Design notes on an antibody Fv against small ribosomal subunit protein uS19c

Target, small ribosomal subunit protein uS19c: MSRSLKKIPFISLSLLTKIEKMNKIGSNRNIIITWSRSSTILPLMVGYTFAVYNGREHIPLLISDQMIGYKLGEFVQTRVYLGHTKTDKKSKR
Starting antibody Fv, VH and VL, each chain numbered sequentially from its first residue: VH: EVQLVESGGGLVQPGGSLRLSCATSGFTISKYWMSWVRQAPGKGLVWIGEVLLIKGKTNYTPSLKDQFTISRDNAKNTLYLQMNSLRAEDTAVYYCTRGPDPGKRDYTHTIAYWGQGTLVTVSS VL: DIQMTQSPSSLSASVGDRVTITCRASQDIYKFLNWYQQKPGKAPKLLIYYTNKLESGVPSRFSGSGSGTDFTFTISSLQPEDIATYYCQQGLSSPWTFGQGTKLEIK

Backbone model:
């Protein structure tokens, strides 16, 4: 009775490459700069600090076990000025 | 309140070894980034290394890593610095240090708390 | 290793003067820059973290600015108790290196 369902979470190749390099040098406290808000937080990312771009600056985020499975961008609100922010109708209901 | 108290400094001959201790109180040592920083007389600050939150892992200034070993005893709430093959240029005040509270600004890699320091003099 | 260079090495100023100290990083450190004050015979004390955020209890006359490689520390109106050596320190990647320090004296 094997599990057949495996999810392949999205993670950008550039981010994965940065993490692999940091593992080689043995320093998990270095800040990982990224623009990839859509990358999924994987177990190997726990203990690293990611500075995630919000449209204006990179916001630091320390990854914990409880964040696995979420996307990086879910913890960093966008700060881009949008002229329609007050008309946040996203649609109808 | 957070307290860091270094001990074990003193006079040591070149080539000798010394272990510094840092007794801590007011927090659980295993939940914080703990480090050692030194300052030679009249000189600037040099970060030596740290104990990471990941079990058993340490990180050092590369030029110092073969000479110094940082460890901790969670049961005694104590941080250690083992210093080997000491030379005159290792003469300094050695500070035990702690990072900020976790979660909000541990990403700053600031040294939020400093002990008073313990002087190590390496001389014939 | 990221090298941090402070300027000037020392300065003298009068009470009430505006004091500016600069810190330059050997590479882009974004805003991961901290400032410390060390009074004679004492351990250093954190003043400013993440370029411009004041540590709790630090007087508002202290401020910081910059990004990338060039950073500035300012005392808006120098007080007698500000006699100290000031250090910048980068927080982007280990080793967490310090500038060589700026010794501030009162005329």
């Amino acid at each position: 009775m094997s599990r057949s369902l495996k999810k392949i979470p999205f993670i950008s190749l550039s981010l994965l490459t940065k993490i692999e390099k940091m593992n080689k040098i043995g320093s998990n406290r270095n800040i990982i700069i990224t623009w990839s808000r859509s990358s999924t937080i994987l177990p190997l990312m726990v203990g690293y600090t990611f500075a995630v771009y919000n449209g204006r600056e990179h916001i630091p985020l320390l990854i914990s076990d409880q964040m696995i499975g979420y996307k990086l961008g879910e913890f960093v609100q966008t700060r881009v000025y949008l002229g329609h922010t007050k008309t946040d109708k996203k649609s109808k209901r | 309140e957070v307290q860091l108290v270094e001990s074990g400094g003193g006079l040591v001959q070149p080539g000798g070894s010394l272990r510094l201790s840092c007794a801590t109180s007011g927090f659980t040592i295993s939940k914080y980034w703990m480090s050692w920083v030194r300052q030679a007389p009249g000189k600037g600050l040099v970060w030596i290394g740290e104990v990471l939150l990941i079990k058993g892992k340490t990180n050092y200034t590369p030029s110092l890593k073969d000479q110094f070993t940082i460890s901790r005893d969670n049961a005694k709430n104590t941080l250690y610095l083992q210093m080997n093959s000491l030379r005159a240029e290792d003469t300094a005040v050695y500070y035990c240090t702690r990072g900020p509270d976790p979660g909000k600004r541990d990403y700053t890699h600031t040294i939020a708390y400093w002990g008073q320091g313990t002087l190590v003099t390496v001389s014939s | 290793d990221i090298q941090m260079t402070q300027s000037p090495s020392s300065l003298s100023a009068s009470v009430g003067d505006r004091v500016t100290i600069t810190c330059r990083a050997s590479q882009d450190i974004y805003k991961f820059l901290n400032w410390y004050q060390q009074k004679p015979g004492k351990a250093p004390k954190l003043l400013i973290y993440y370029t411009n955020k004041l540590e709790s209890g630090v007087p508002s006359r202290f401020s910081g600015s910059g990004s990338g490689t060039d950073f500035t520390f300012t005392i808006s109106s120098l007080q007698p108790e500000d006699i100290a050596t000031y250090y910048c320190q980068q927080g982007l990647s280990s080793p967490w290196t310090f500038g060589q320090g700026t010794k501030l004296e009162i005329k």
Every structure and every binding outcome below was computed, and none was measured.

1. Following VL F32Y/G91V, the complex with the target was predicted to be much less stable, so the baseline stayed as it was. F32 sits in CDR-L1, and in the baseline its ring lay against target I31, A51 and P60. G91, in CDR-L3, made only marginal contact with target I31. The mutant could not be placed reliably on the target, so no new contacts could be read for either residue. A possible reason is that Y32 brought a polar hydroxyl to a largely nonpolar patch while V91 added bulk where there had been no side chain. The two mutations were made together, so the loss could not be assigned to either.

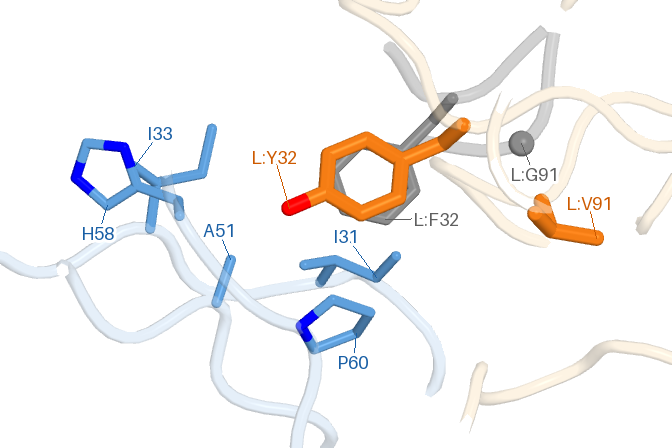
VL F32Y/G91V near target I31, I33, A51, H58 and P60, with the old side chains in gray, the new ones in orange and the target's residues in blue. Dashes in these pictures mark polar contacts in a single prediction; the text goes by what most predictions agree on, which may be fewer bonds.

2. VL G91I/S94R was predicted to be, relative to the baseline, strongly detrimental to binding the target, and it was not kept. Both residues belong to CDR-L3. G91 only grazed target I31, while S94 used its backbone to hydrogen-bond target N30. The mutant gave no dependable placement, so the fate of that hydrogen bond is unknown. One plausible factor is size, since both replacements are much larger than the residues they displaced. R94 also added positive charge to a loop that faces target R29. Which mutation did more harm could not be told.

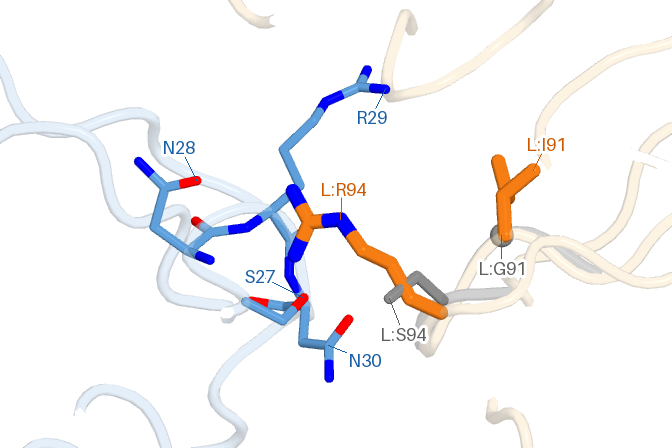
VL S94R and G91I, laid onto the earlier design's pose, near target S27, N28, R29 and N30.

3. Think of VH H109N with VL S94V as a predicted upgrade to binding, of plain size; this mutant became the new baseline. H109, in CDR-H3, had hydrogen-bonded the backbone of target R29 through its side chain and rested against R29 and I31. N109 kept the hydrogen bond to the R29 backbone and added one to R29 itself, though the contact with I31 was no longer listed. In CDR-L3, V94 kept the backbone hydrogen bond to target N30 that S94 had made. The extra polar contact at N109 may have helped, but the mutations came as a pair and the credit stays shared.

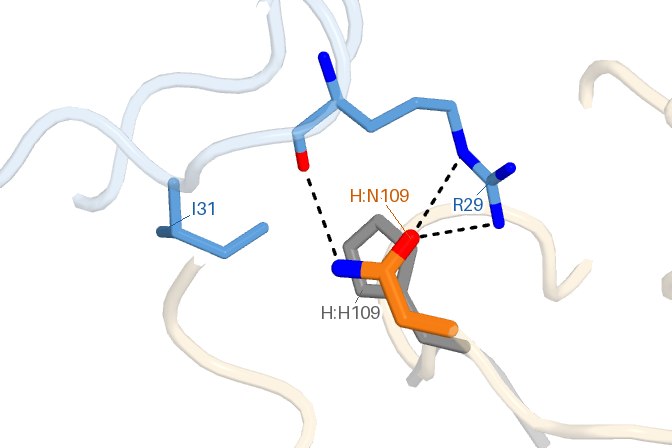
VH H109N near target R29 and I31.

4. Following VH R105P, the complex with the target was predicted to be more stable, and the mutation was carried forward. R105, in CDR-H3, had made no steady contact with the target. P105 lay against target P60, L61 and L62, a nonpolar stretch. The likely reason is a match of character: a compact, uncharged side chain suits such a surface better than a long, charged one that had found no partner there.

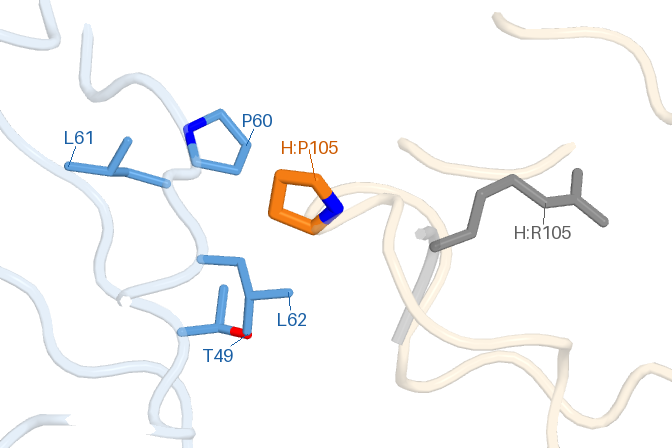
VH R105P near target T49, P60, L61 and L62, with the old binder laid onto the new pose.

5. VH E50Y was predicted to be, relative to the baseline, beneficial for binding the target, by a plain margin, and it was kept. E50, in CDR-H2, had formed a salt bridge with target R29. Y50 gave that up, but its side chain still lay against R29 and now hydrogen-bonded the backbone of target G26. Nearby in VH, L52 reached target N28, K57 hydrogen-bonded the backbone of N23, and N59 did the same with the backbone of I25. In VL, the hydrogen bond from Y50 to the backbone of target H58 was lost. The wider set of contacts along the target's N23 to R29 segment probably outweighed the lost salt bridge.

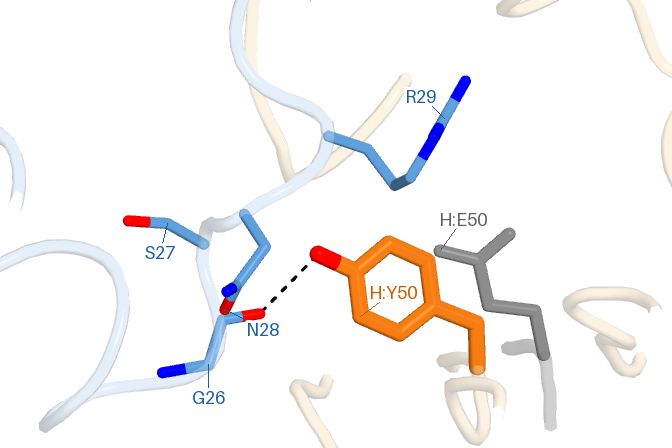
VH E50Y near target G26, S27, N28 and R29.

6. Think of VH N109F as a predicted downgrade to binding, and a large one; the baseline was unchanged. N109 had been hydrogen-bonding both the backbone of target R29 and R29 itself. The phenylalanine mutant had no trustworthy pose, so its contacts could not be compared. The simplest inference is that F109 cannot make side-chain hydrogen bonds, and so could not replace what the asparagine had supplied.

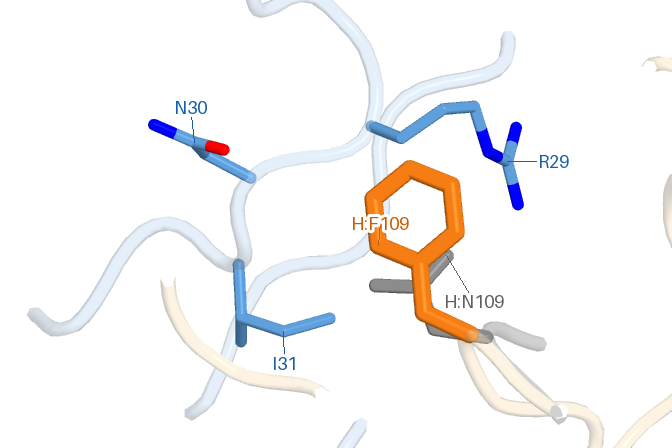
VH N109F, laid onto the earlier design's pose, near target R29, N30 and I31.

7. Following VH D106Y, the complex with the target was predicted to be less stable, by a plain rather than a large margin, and the mutation was dropped. D106, in CDR-H3, had been at the edge of contact with target P60. Y106 settled against target I59 and P60, so it gained contact locally. The binder's pose shifted, however. VH P105 lost target L61 and L62, and VH N59 lost its hydrogen bond to the backbone of I25. The larger side chain probably needed room that its neighbors had been using well.

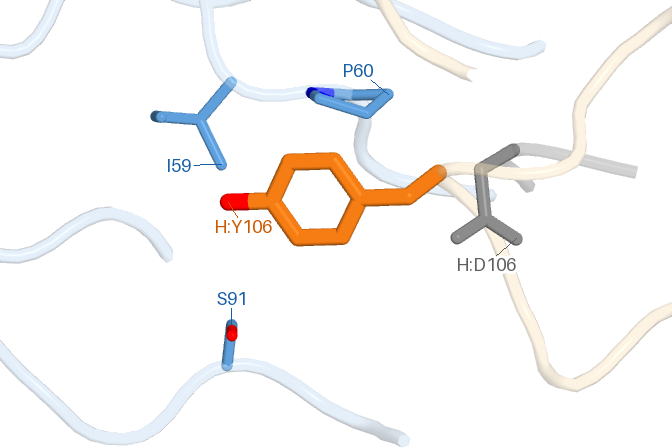
VH D106Y near target I59, P60 and S91.

8. VH Y50K was predicted to be, relative to the baseline, strongly detrimental to binding the target, and Y50 was retained. K50 still touched target R29 but no longer hydrogen-bonded the backbone of G26. The hydrogen bonds from VH K57 to N23, from VH N59 to I25 and from VH T108 to R29 went too. VL K31 gained a salt bridge with target E57, which did not make up for them. A lysine placed against an arginine sets two positive charges side by side, a likely source of the trouble.

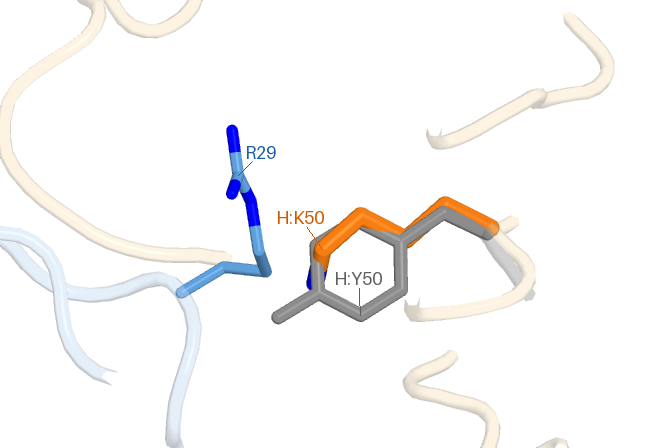
VH Y50K near target R29, with the old binder laid onto the new pose.

9. Think of VH N109D as a predicted downgrade to binding, again a large one, and it was not adopted. Asparagine and aspartate are close in size, but aspartate normally carries a negative charge and lacks the amide's NH2 group. N109 had hydrogen-bonded target R29 and its backbone; D109 left the mutant without a reliable pose. An acid beside an arginine might have been expected to help, and the contacts do not explain why it did not. The result suggests only that the amide mattered here.

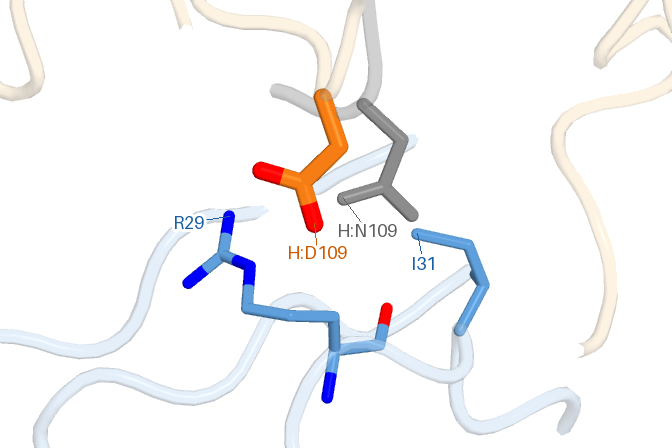
VH N109D, laid onto the earlier design's pose, near target R29 and I31.

10. Following VH Y50F, the complex with the target was predicted to be much less stable, and the baseline held. This mutation removes a single hydroxyl and keeps the aromatic ring. F50 still lay against target R29, but the hydrogen bond to the backbone of G26 was gone. So were the contact of VH L52 with target N28 and the hydrogen bonds from VH N59 to I25 and from VH T108 to R29. The inference is that the ring alone was not enough and the hydroxyl was needed.

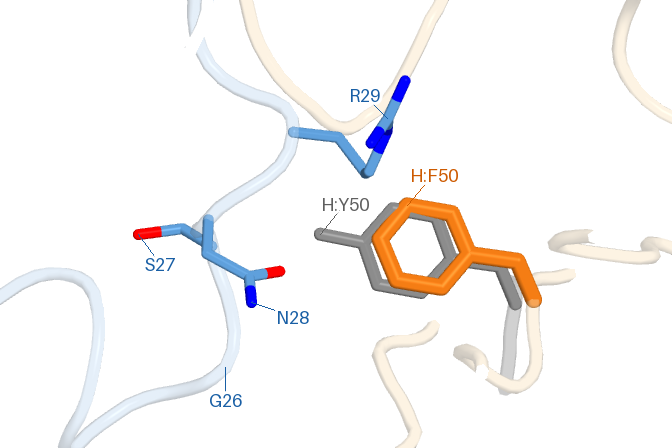
VH Y50F near target G26, S27, N28 and R29.

11. VL F32V was predicted to be, relative to the baseline, strongly detrimental to binding the target, and F32 stayed. The phenylalanine had been covering target I31, A51 and P60. With V32 the mutant had no dependable pose. Valine is also nonpolar, so polarity cannot be the cause; it is smaller and not aromatic, and probably filled the space among those residues poorly.

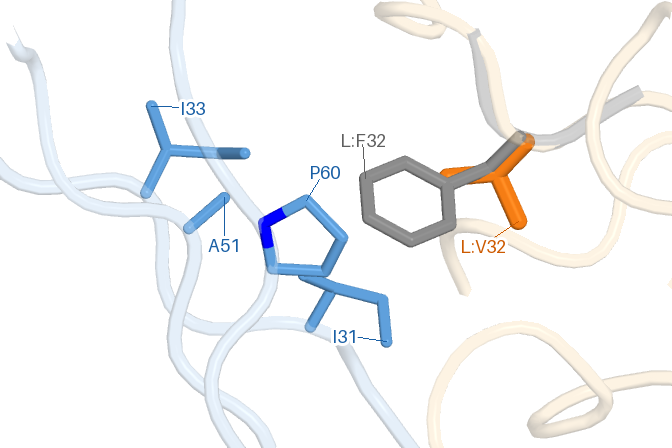
VL F32V, laid onto the earlier design's pose, near target I31, I33, A51 and P60.

12. Think of VH K57H with VL L92A as a predicted downgrade to binding, large in size, and neither mutation was kept. K57, in CDR-H2, had hydrogen-bonded the backbone of target N23. L92, in CDR-L3, shared a backbone-to-backbone hydrogen bond with target I31 and set its side chain against I31 and I33. No trustworthy placement emerged for the mutant. Alanine leaves much less nonpolar surface than leucine, which may have contributed, but the pair cannot be separated.

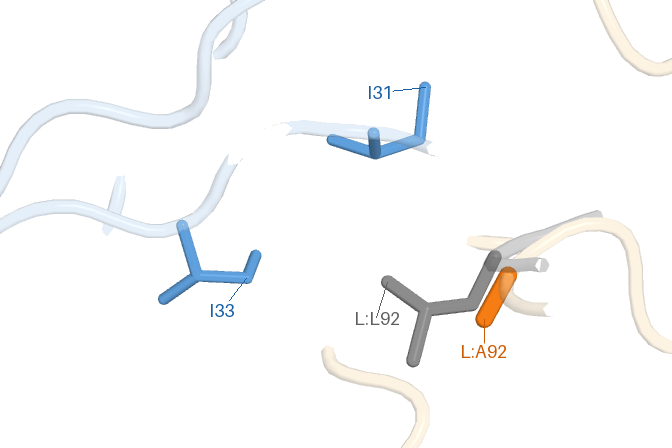
VL L92A, laid onto the earlier design's pose, near target I31 and I33.

13. Following VH N59D, the complex with the target was predicted to be much less stable, and N59 was retained. N59, in CDR-H2, had hydrogen-bonded the backbone of target I25 and rested against G26. D59 made no steady contact with the target. The hydrogen bonds from VH Y50 to G26 and from VH K57 to N23 were lost as well, as was the contact of VL V94 with target S27. VL K31 regained its salt bridge with E57, without rescuing the mutant. The change from a neutral amide to a negative charge is the likely cause.

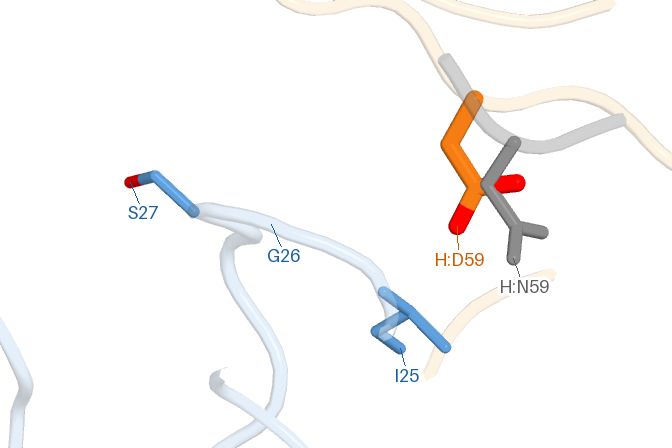
VH N59D near target I25, G26 and S27.

14. VL V94H was predicted to be, relative to the baseline, strongly detrimental to binding the target, and V94 stayed. H94 kept the backbone hydrogen bond to target N30 but lost the valine's contact with S27. Across the interface, VH Y50, K57 and N59 lost their hydrogen bonds to the backbone of target G26, N23 and I25. VH T108 gained contact with I31 and a hydrogen bond to T49. The bulkier, more polar histidine probably fitted less well beside S27.

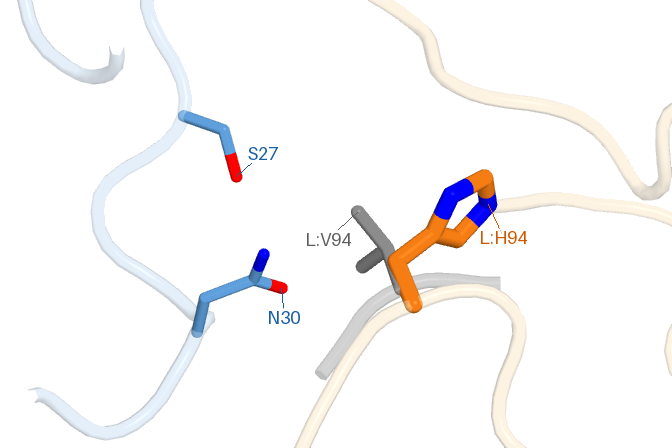
VL V94H near target S27 and N30.

15. Think of VH N59S with VL W96Y as a predicted downgrade to binding, and a large one; the baseline did not move. S59 made no steady contact with the target, losing the hydrogen bond to I25 and the contact with G26. In CDR-L3, W96 had lain against target R29, whereas Y96 hydrogen-bonded the R29 backbone. VH D106 gained a salt bridge with R29, but VH Y50 lost its hydrogen bond to G26 and VH P105 lost P60 and L61. Serine's shorter side chain may not have reached, though the share owed to W96Y is unknown.

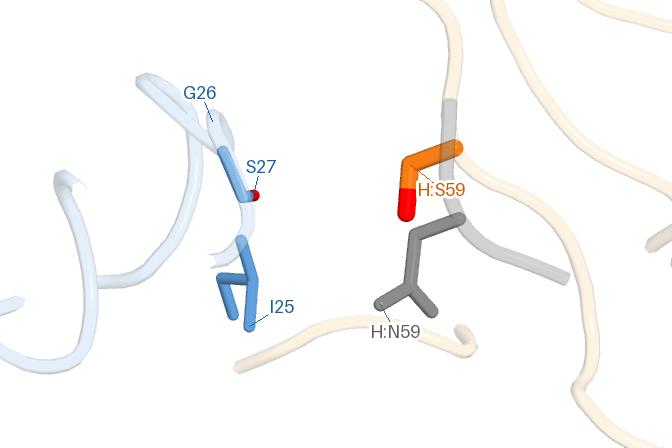
VH N59S near target I25, G26 and S27.

16. Following VH Y50R/T58K, the complex with the target was predicted to be much less stable, and neither mutation was carried forward. Y50 had been touching target R29 and hydrogen-bonding the G26 backbone, while T58, also in CDR-H2, was only marginally near I25 and G26. The mutant had no reliable pose. Two added positive charges close to target R29 offer a reasonable explanation, but the mutations were not tested apart.

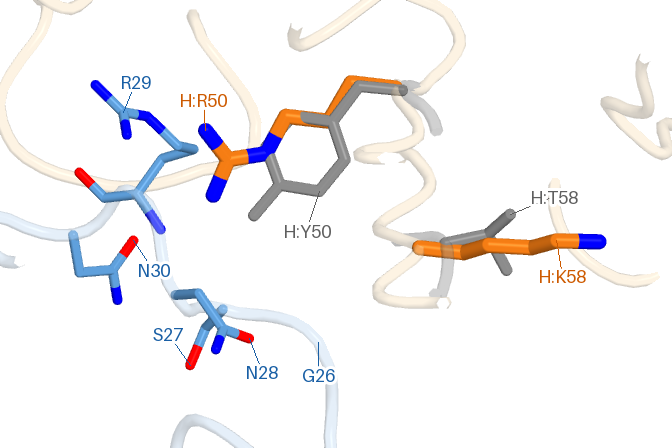
VH Y50R/T58K, laid onto the earlier design's pose, near target G26, S27, N28, R29 and N30.

The overall best was therefore the mutant reached in trial 5, carrying VH E50Y, R105P and H109N with VL S94V. It was predicted to bind far better than the starting Fv.

Final design, VH and VL: VH: EVQLVESGGGLVQPGGSLRLSCATSGFTISKYWMSWVRQAPGKGLVWIGYVLLIKGKTNYTPSLKDQFTISRDNAKNTLYLQMNSLRAEDTAVYYCTRGPDPGKPDYTNTIAYWGQGTLVTVSS VL: DIQMTQSPSSLSASVGDRVTITCRASQDIYKFLNWYQQKPGKAPKLLIYYTNKLESGVPSRFSGSGSGTDFTFTISSLQPEDIATYYCQQGLSVPWTFGQGTKLEIK

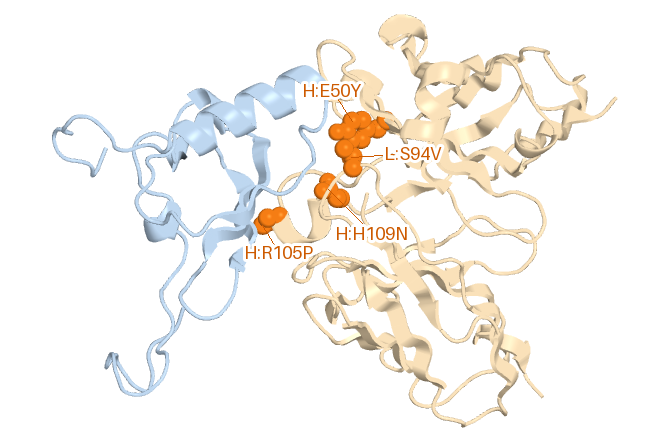
The whole final complex, with the target in pale blue, the binder in pale orange and the side chains that differ from the start as orange spheres.

What this target wants from a binder, as far as the predictions go, is a close fit along its N23 to I31 segment and over the nonpolar surface around P60. At VH 50 they favor tyrosine, which offers both a ring for R29 and a hydroxyl for the G26 backbone; phenylalanine and lysine each fell short, and arginine failed alongside T58K. At VH 109 they favor asparagine over phenylalanine or aspartate, while its edge over histidine rests on a paired change. At VH 59 asparagine looks important: aspartate alone was costly, and serine failed in a pair.

VH 105 suits a compact nonpolar residue such as proline, and its neighbor D106 is better not enlarged to tyrosine. VL 32 wants the full phenylalanine ring, since valine was costly and tyrosine failed only in company. VL 94 favors valine over histidine, with its advantage over serine unproven. VH K57, VL L92 and VL G91 are best left alone, though each was tested only in pairs.

The predictions advise against adding positive charge near target R29, and against trading away hydrogen bonds to the target's backbone for a new contact elsewhere.